# Side-chain swaps in an antibody Fv against a calcineurin-like phosphoesterase

Target, a calcineurin-like phosphoesterase domain-containing protein from an unclassified Okeania: MRIVMGHLPFYAVAPTKNKMGDVLAKADELITMLEKYNVHLYISGHHHAYFPGYKGNLKLLYSGALGSGPRTLIGSDLSPRNTLTVVDINLEENQSFYTTYDMNTLAVVDPQELPEKITGINGSVLREKEASLKSKIKS

Starting Fv: VH: DVQLQESGPSLVKPSQTLSLTCSVTGDSITYSGSSWIRKFPGNRLEYMGYVFLDGDTGYNPSLKSRISITRDTSKNQYYLDLNSVTTEDTATYYCANGIFKYWGQGTLVTVSA VL: DIVLTQSPATLSVTPGNSVSLSCRASQSVSSYLHWYQQKSHESPRLLIKYASIRESGIPSRFRGRGRGTRFRLSINSVETEDFGMYFCQQQYNKQRTFGGGTKLEIK

Predicted complex (target, then binder):
């Protein structure tokens, strides 16, 4: 399983970062390249807003701010959240699952509270399907 | 779905340690935290403390010197220990998850000589 | 220490009428304020999370509003099953406190 980490995301998810310079240029070309090399997951930061996104077969995990400067999501009325994401990997099934915690409440973030689609300057990203967003402790 | 259930003694003598267990069914506690809350006579709720998935704890400052909250993921249980109890610790004790969606049924603990 | 002040302490209402319960925080809790109902001999029940989000299975007659220091819980067309205690609770910055509660009773 291949996991890529980068500073900039492909698509904007925070209103104050919805501009060129805060997203990767040529996002579609880069996503196609990552899919060609069988990359499972791209993890990014910079936007300080948790969003479990995808495009095509590529998972796009936006890592939220753990302890400082959280931002809101485009199209959401929820207050900014500091978050921690735990990623569980099942190598046999080539799957990953996210469990994300709000660091104020220490409760699991309900994925249904997040927008289904976020549209920014560089394109749109869809929220991951519900089944991949819940922690599935089957061991 | 998820169920929490408190268990432990219903009567504790002053100066002893109150020890309660919260048993969780329907989900693993490996990736979750729990809190303890108590309700005094007169319907006042008091948050006591939490344990988080990494074992980190946070306690109500008024209890910090005598409270301990722990967990055992192999038994899927959370524990509350409250040392040096007095009659003022008489309350119904609850365990609850993160934003208190799931609560146990509560257990009344009386502290009396 | 964040103190939550609930008012009124007791609210008498005839079924079918609407009510509004108040919760005031001594300092901002952002939207990290939750509302619970507790009936006699029952555990508390989560109604509204994050000030305004209804928990699954909660009737639409319950509505939460507010941000910062002032919050309200509205119940439109109160039903006989709604009588009991109502508590607000905050979870800002790992701190957690409860309000003193409002008793909703039949007039």
């Amino acid at each position: 399983m291949r996991i890529v980490m980068g500073h900039l995301p492909f698509y904007a998810v925070a209103p104050t970062k919805n501009k060129m310079g805060d997203v990767l240029a040529k996002a579609d070309e880069l996503i196609t390249m990552l899919e060609k090399y069988n990359v499972h997951l791209y993890i990014s930061g910079h936007h300080h807003a948790y969003f479990p996104g995808y495009k095509g077969n590529l998972k796009l995990l936006y890592s939220g701010a753990l302890g400082s400067g959280p931002r809101t999501l485009i199209g959401s009325d929820l207050s900014p959240r500091n978050t921690l994401t735990v990623v569980d990997i099942n190598l046999e099934e080539n799957q990953s699952f996210y469990t994300t915690y709000d660091m104020n409440t220490l409760a699991v973030v309900d994925p249904q509270e997040l927008p289904e689609k976020i549209t920014g300057i560089n394109g749109s990203v869809l929220r991951e399907k519900e089944a991949s967003l819940k922690s599935k402790i089957k061991s | 779905d998820v169920q929490l259930q408190e268990s432990g003694p219903s009567l504790v003598k002053p100066s002893q340690t109150l020890s309660l267990t919260c048993s969780v069914t329907g989900d693993s506690i490996t990736y979750s935290g729990s809190s303890w809350i108590r309700k005094f006579p007169g319907n006042r709720l008091e948050y006591m403390g939490y344990v988080f998935l990494d074992g980190d704890t946070g306690y109500n400052p008024s209890l910090k010197s005598r409270i301990s909250i722990t967990r055992d993921t192999s038994k899927n249980q959370y524990y509350l220990d409250l040392n040096s109890v007095t009659t003022e610790d008489t309350a119904t004790y609850y365990c609850a998850n993160g934003i208190f969606k799931y609560w146990g049924q509560g257990t009344l603990v009386t502290v009396s000589a | 220490d964040i103190v939550l002040t609930q008012s009124p302490a007791t609210l008498s209402v005839t079924p079918g009428n609407s009510v509004s319960l108040s919760c005031r925080a001594s300092q901002s809790v952002s939207s990290y304020l939750h509302w619970y109902q507790q009936k006699s001999h029952e555990s508390p029940r989560l109604l509204i999370k994050y000030a305004s989000i209804r928990e699954s299975g909660i009737p639409s007659r319950f509505r939460g509003r507010g941000r910062g220091t002032r919050f309200r819980l509205s119940i439109n067309s109160v039903e006989t099953e709604d009588f009991g205690m109502y508590f607000c609770q905050q979870q800002y910055n790992k701190q957690r406190t409860f309000g003193g509660g409002t008793k909703l009773e039949i007039k």

The site centered on target residues Y101 to A107, two short stretches of strand joined by a loop. Beside them lay the D77–R81 loop and an acidic patch formed by D110 and the helical E113. Binder residues are marked VH or VL, and numbering runs sequentially along each chain. All structures and effects on binding were computed, not measured. Each design was made from the best one so far, called the parent.

## 1. VL Y50D

VL Y50, in CDR-L2, rested against target T105. Prediction placed the aspartate swap far below the parent. No reliable pose emerged, so new contacts could not be read. Losing the ring and bringing a negative charge near target D102 and E113 could both have hurt.

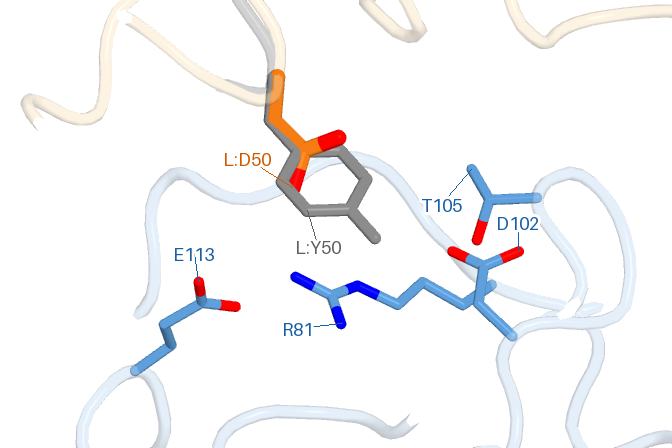
VL Y50D overlaid on the parent's pose, with the old side chain gray, the new one orange and target R81, D102, T105 and E113 blue. Each close-up shows one of several predicted models, with close polar atoms joined by dashes; some don't hold up in repeat predictions, and the text doesn't count them.

## 2. VL Y32F and VL Y50W

VL Y32, in CDR-L1, hydrogen-bonded to target D102 and N104 and lay against both and T105, which VL Y50 also touched. The pair rendered the Fv far less potent in the prediction, with no dependable placement. Phenylalanine lacks the hydroxyl and tryptophan needs more room, so either could have been responsible.

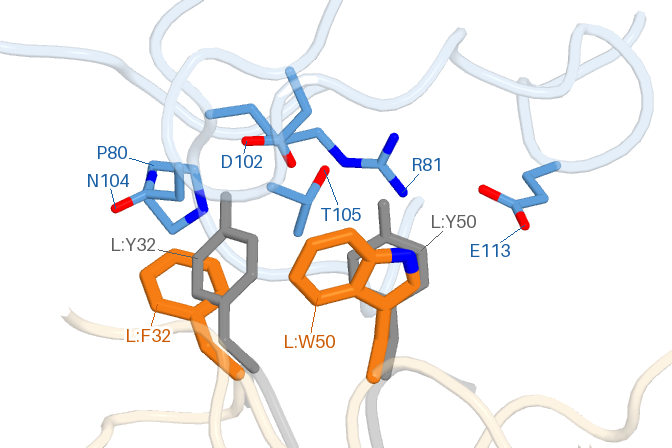
VL Y32F and Y50W overlaid on the parent's pose, near target R81, D102, N104 and T105.

## 3. VH F52I

VH F52, in CDR-H2, sat against target Y101 and L106. With isoleucine, the modelled grip loosened sharply and the pose became uncertain. Hydrophobicity alone apparently did not suffice: a short, branched side chain probably could not cover both residues as the flat ring had.

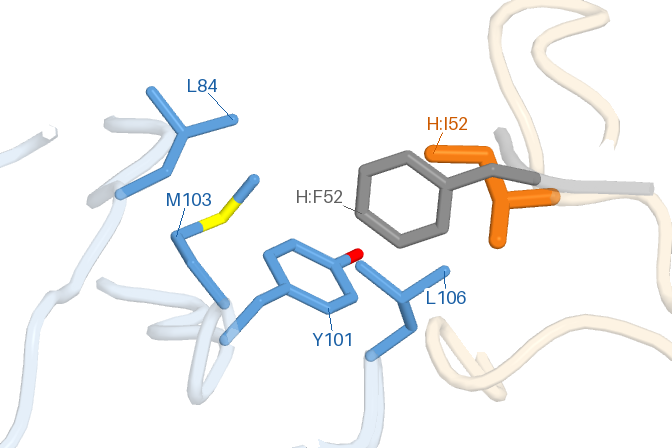
VH F52I overlaid on the parent's pose, near target Y101, M103 and L106.

## 4. VL Y50W and VL I53Y

In CDR-L2, VL Y50 touched target T105, and VL I53 touched L78 and E113. The computed interface after both swaps was much less stable, and no trustworthy pose was found. Two larger side chains may have crowded this loop, though neither swap was tested alone.

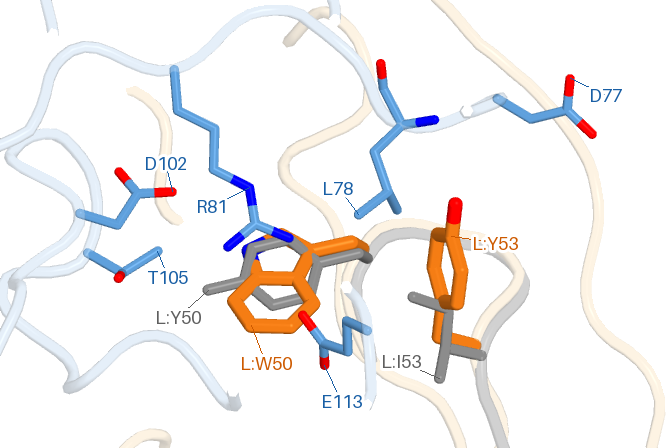
VL Y50W and I53Y overlaid on the parent's pose, near target L78, R81, T105 and E113.

## 5. VL Y32F and VL Y50D

These swaps replaced the two VL tyrosines that met target T105, with VL Y32 also bonding to D102 and N104. With both introduced, binding was expected to weaken greatly, and the Fv could not be placed reliably. VL Y50D had done that by itself, so this said little about VL Y32F.

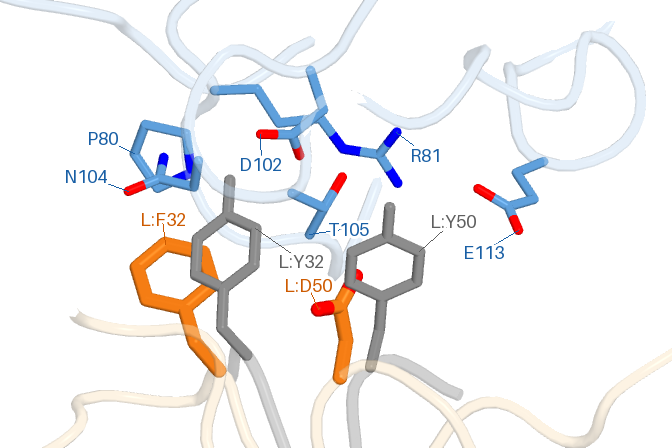
VL Y32F and Y50D overlaid on the parent's pose, near target D102, N104, T105 and E113.

## 6. VH Y31R and VH I99M

VH Y31, in CDR-H1, hydrogen-bonded to target D88 and, through its backbone, to Y101. VH I99, in CDR-H3, leaned on T105 and A107. The pair came out about level with the parent in predicted binding and was not kept.

The arginine formed a salt bridge with D88, retained the backbone bond and reached I137, while the methionine touched the same residues as the isoleucine. An exposed salt bridge often gains little over a hydrogen bond, which may explain the tie, although opposing effects could also have cancelled.

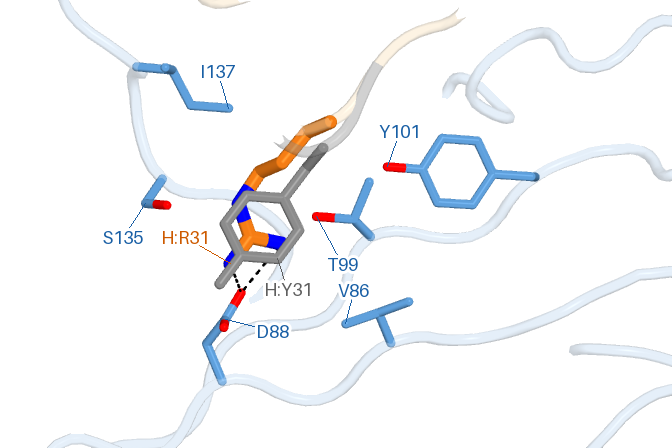
VH Y31R with target D88, Y101 and I137.

## 7. VL Y32Q and VL I53N

VL Y32 engaged target D102, N104 and T105, while VL I53 lay against L78 and E113. The two amides left the Fv far less potent by prediction, without a credible pose. Both can hydrogen-bond, but they offer little of the nonpolar surface they replaced, and either loss may have mattered.

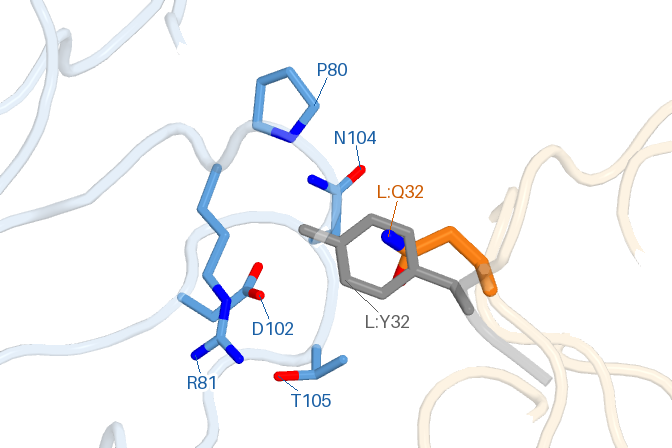
VL Y32Q overlaid on the parent's pose, near target D102, N104 and T105.

## 8. VH L53V and VL Y50T

VH L53, in CDR-H2, contacted target Y101, and VL Y50 contacted T105. The variant's predicted grip loosened drastically, and its position was unresolved. Both side chains were shorter and may have left gaps. Every design replacing VL Y50 had fared badly, but only the aspartate had been tested alone.

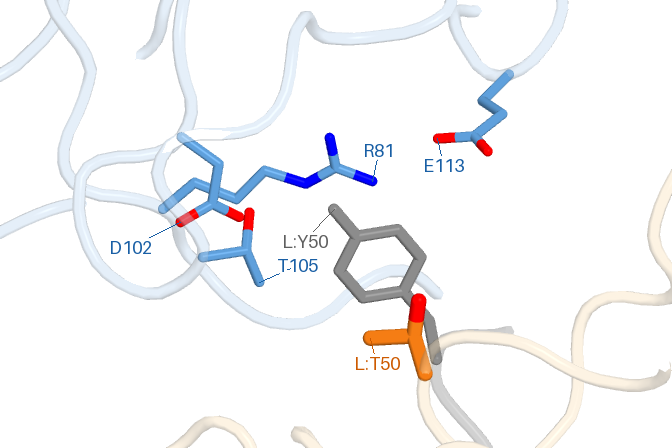
VL Y50T overlaid on the parent's pose, near target R81, D102, T105 and E113.

## 9. VH Y50S and VH F52V

These two CDR-H2 rings both touched target L106, and VH F52 also met Y101. The modelled interface was far less stable after the swaps, and no convincing pose remained. Small residues presumably left this hydrophobic patch uncovered. That agreed with VH F52I, while leaving the share of VH Y50S unknown.

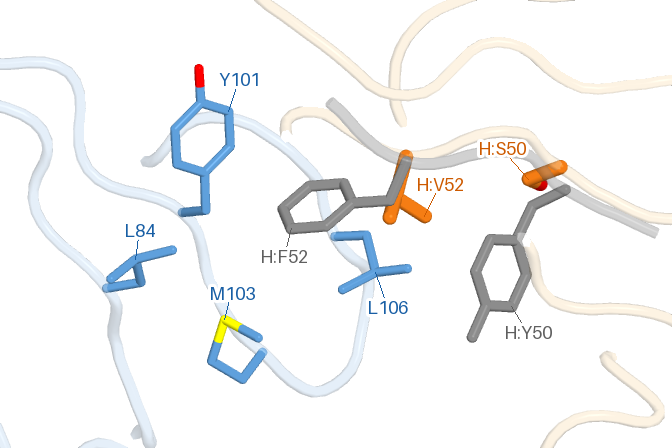
VH Y50S and F52V overlaid on the parent's pose, near target Y101, M103 and L106.

## 10. VH G33A and VH S34N

Neither of these CDR-H1 residues made a lasting contact with the target. With both swaps, binding was predicted to improve greatly, and this design became the parent.

VH A33 now touched target L106, while VH N34 still had no regular target partner. Across the interface, VL Y50 gained contact with D102 and VL R96 with T105. The methyl group may have filled a gap beside L106, and either swap may have steadied the loop, so the credit belonged to the pair.

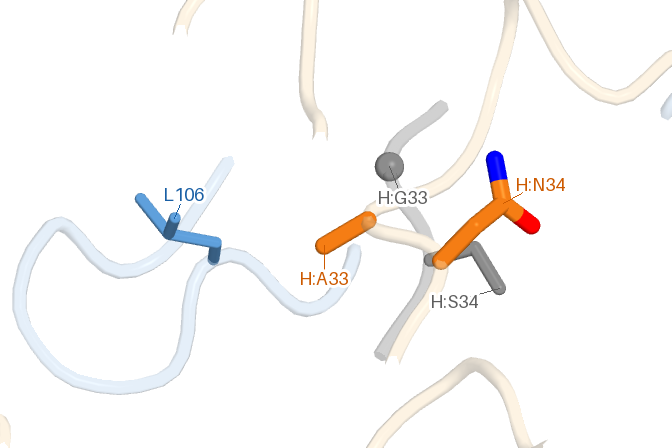
VH G33A and S34N with target L106.

## 11. VL Y32Q and VL R96L

VL Y32 bonded to target D102 and N104. VL R96, in CDR-L3, bonded to the backbone of N104 and T105, and both residues lay against T105. Prediction put this variant far below the parent, with no reliable pose. Leucine cannot make those hydrogen bonds, but VL Y32Q had already appeared in a poor design, so the cause remained ambiguous.

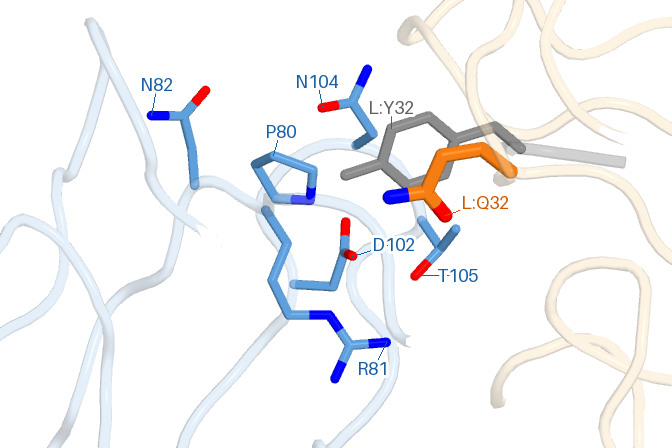
VL Y32Q overlaid on the parent's pose, near target D102, N104 and T105.

## 12. VH D56N and VL R96Y

VH D56, in CDR-H2, had no persistent target contact, while VL R96 held the backbone of target N104 and T105. The swaps rendered the Fv more potent in the prediction, and both were carried forward.

VL Y96 kept those backbone bonds, and VH N56 stayed clear of the target. VL K94 gained a bond to the M103 backbone and contact with L106, while VL Y32 lost its bond to N104 and VL Y50 its contact with D102. A more rigid donor may have seated CDR-L3 better, though removing the VH charge could also have helped.

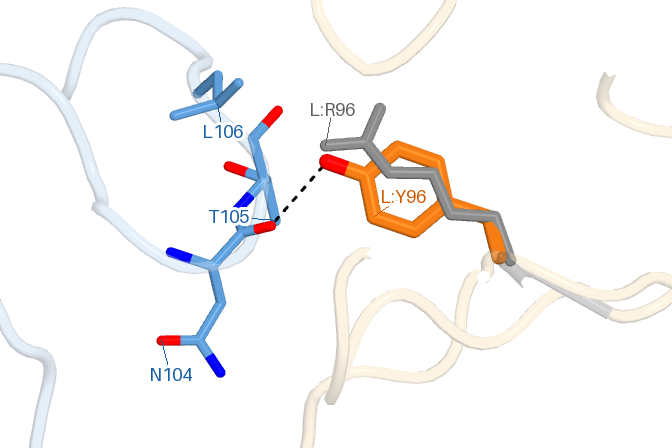
VL R96Y with target N104, T105 and L106.

## 13. VL K94G

VL K94, in CDR-L3, bonded to the backbone of target M103 and lay along L106. With glycine, the computed grip loosened, and the parent was retained.

The glycine only grazed N104. Hydrogen bonds to N104 were redistributed, with VL Y32 and the VL N93 backbone gaining them and the VL Y92 backbone losing its own. These evidently did not make up for the lysine, whose long side chain probably served for packing as well as polar contact.

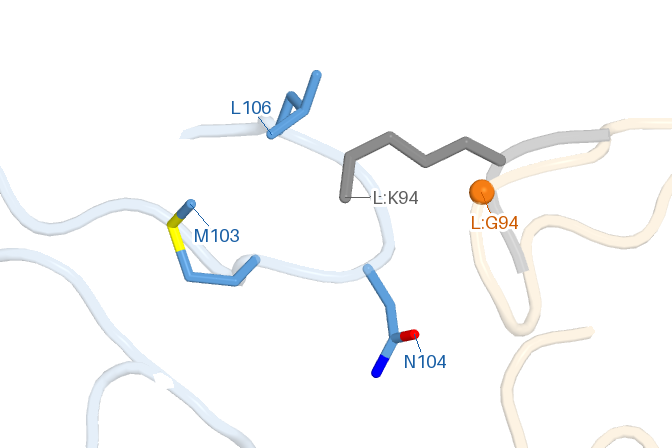
VL K94G with target M103, N104 and L106.

## 14. VL S30G

VL S30, in CDR-L1, had bonded to target S79 in the starting design but only brushed it in the parent. The predicted interface was more stable after the swap, which was kept.

The glycine likewise hardly met S79, but neighboring VL S31 gained bonds to it involving the backbone of each residue. VL Y50 reached L78, while VL R67 lost its bond to S79. Glycine's small size and flexibility may have let CDR-L1 settle against the target loop.

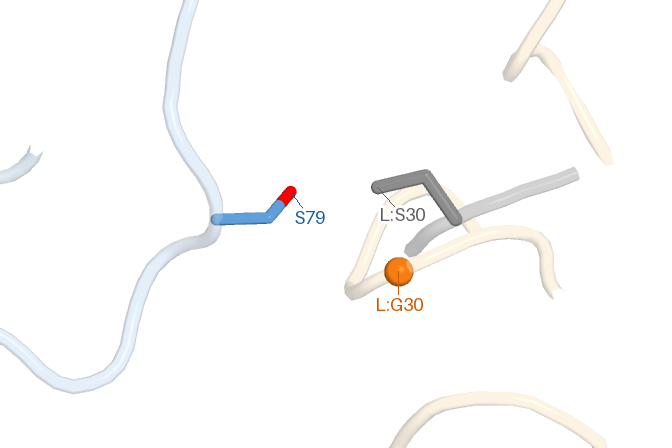
VL S30G with target S79.

## 15. VL Y96F

VL Y96 hydrogen-bonded to the backbone of target N104 and T105. With phenylalanine there, binding was expected to weaken, and the swap was dropped.

The ring rested against T105 but made neither bond, and VL R67 traded packing against S79 for a hydrogen bond. Since only a hydroxyl had been removed, its bonds to the target backbone probably mattered.

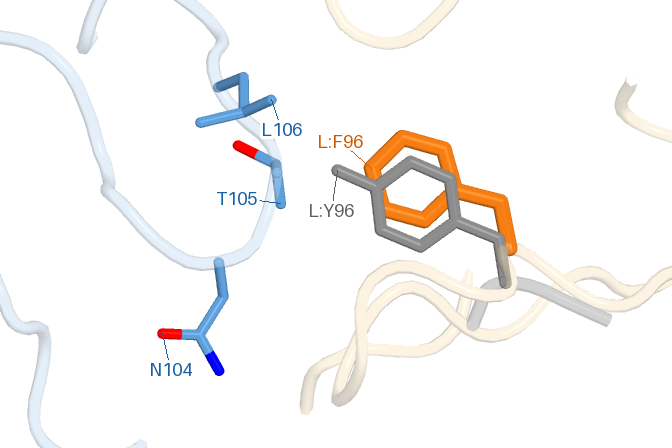
VL Y96F with target N104, T105 and L106.

## What the target wants

The best design came from trial 14 and carried VH G33A, S34N and D56N with VL S30G and R96Y. It was predicted to bind far better than the start, with a confidently modelled interface.

Its sequence: VH: DVQLQESGPSLVKPSQTLSLTCSVTGDSITYSANSWIRKFPGNRLEYMGYVFLDGNTGYNPSLKSRISITRDTSKNQYYLDLNSVTTEDTATYYCANGIFKYWGQGTLVTVSA VL: DIVLTQSPATLSVTPGNSVSLSCRASQSVGSYLHWYQQKSHESPRLLIKYASIRESGIPSRFRGRGRGTRFRLSINSVETEDFGMYFCQQQYNKQYTFGGGTKLEIK

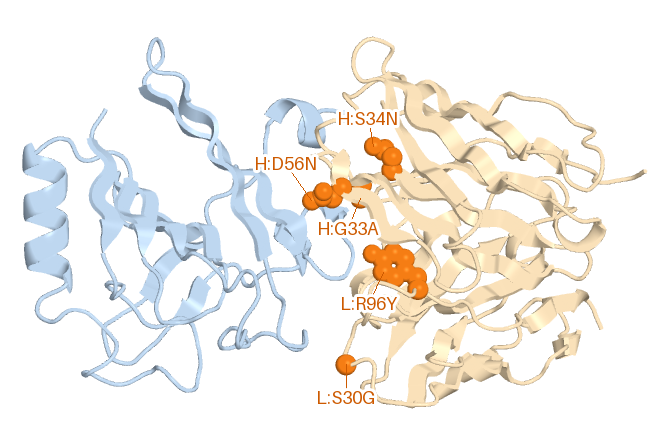
The whole final complex, with the target pale blue, the Fv pale orange and side chains that differ from the start as orange spheres.

The predictions favored close nonpolar cover for target Y101 and L106. That meant a ring at VH 52, supported by VH Y50 and L53, and alanine at VH 33, introduced with asparagine at VH 34.

Around target M103 to T105, they favored side chains that both pack and hydrogen-bond: tyrosine at VL 96 and lysine at VL 94 to reach the backbone, and tyrosines at VL 32 and 50 against T105. The case for VL Y32 rested only on paired swaps. At the edges, glycine at VL 30 suited the S79 loop, VL I53 covered L78, and VL K49, never varied, paired with D110 and E113.

The predictions argued against aspartate at VL 50, branched aliphatic residues at VH 52, and removing the VL 94 side chain or the VL 96 hydroxyl. Enlarging VL 50 and 53 together also fared badly, and a design adding a salt bridge to target D88 brought no clear predicted gain.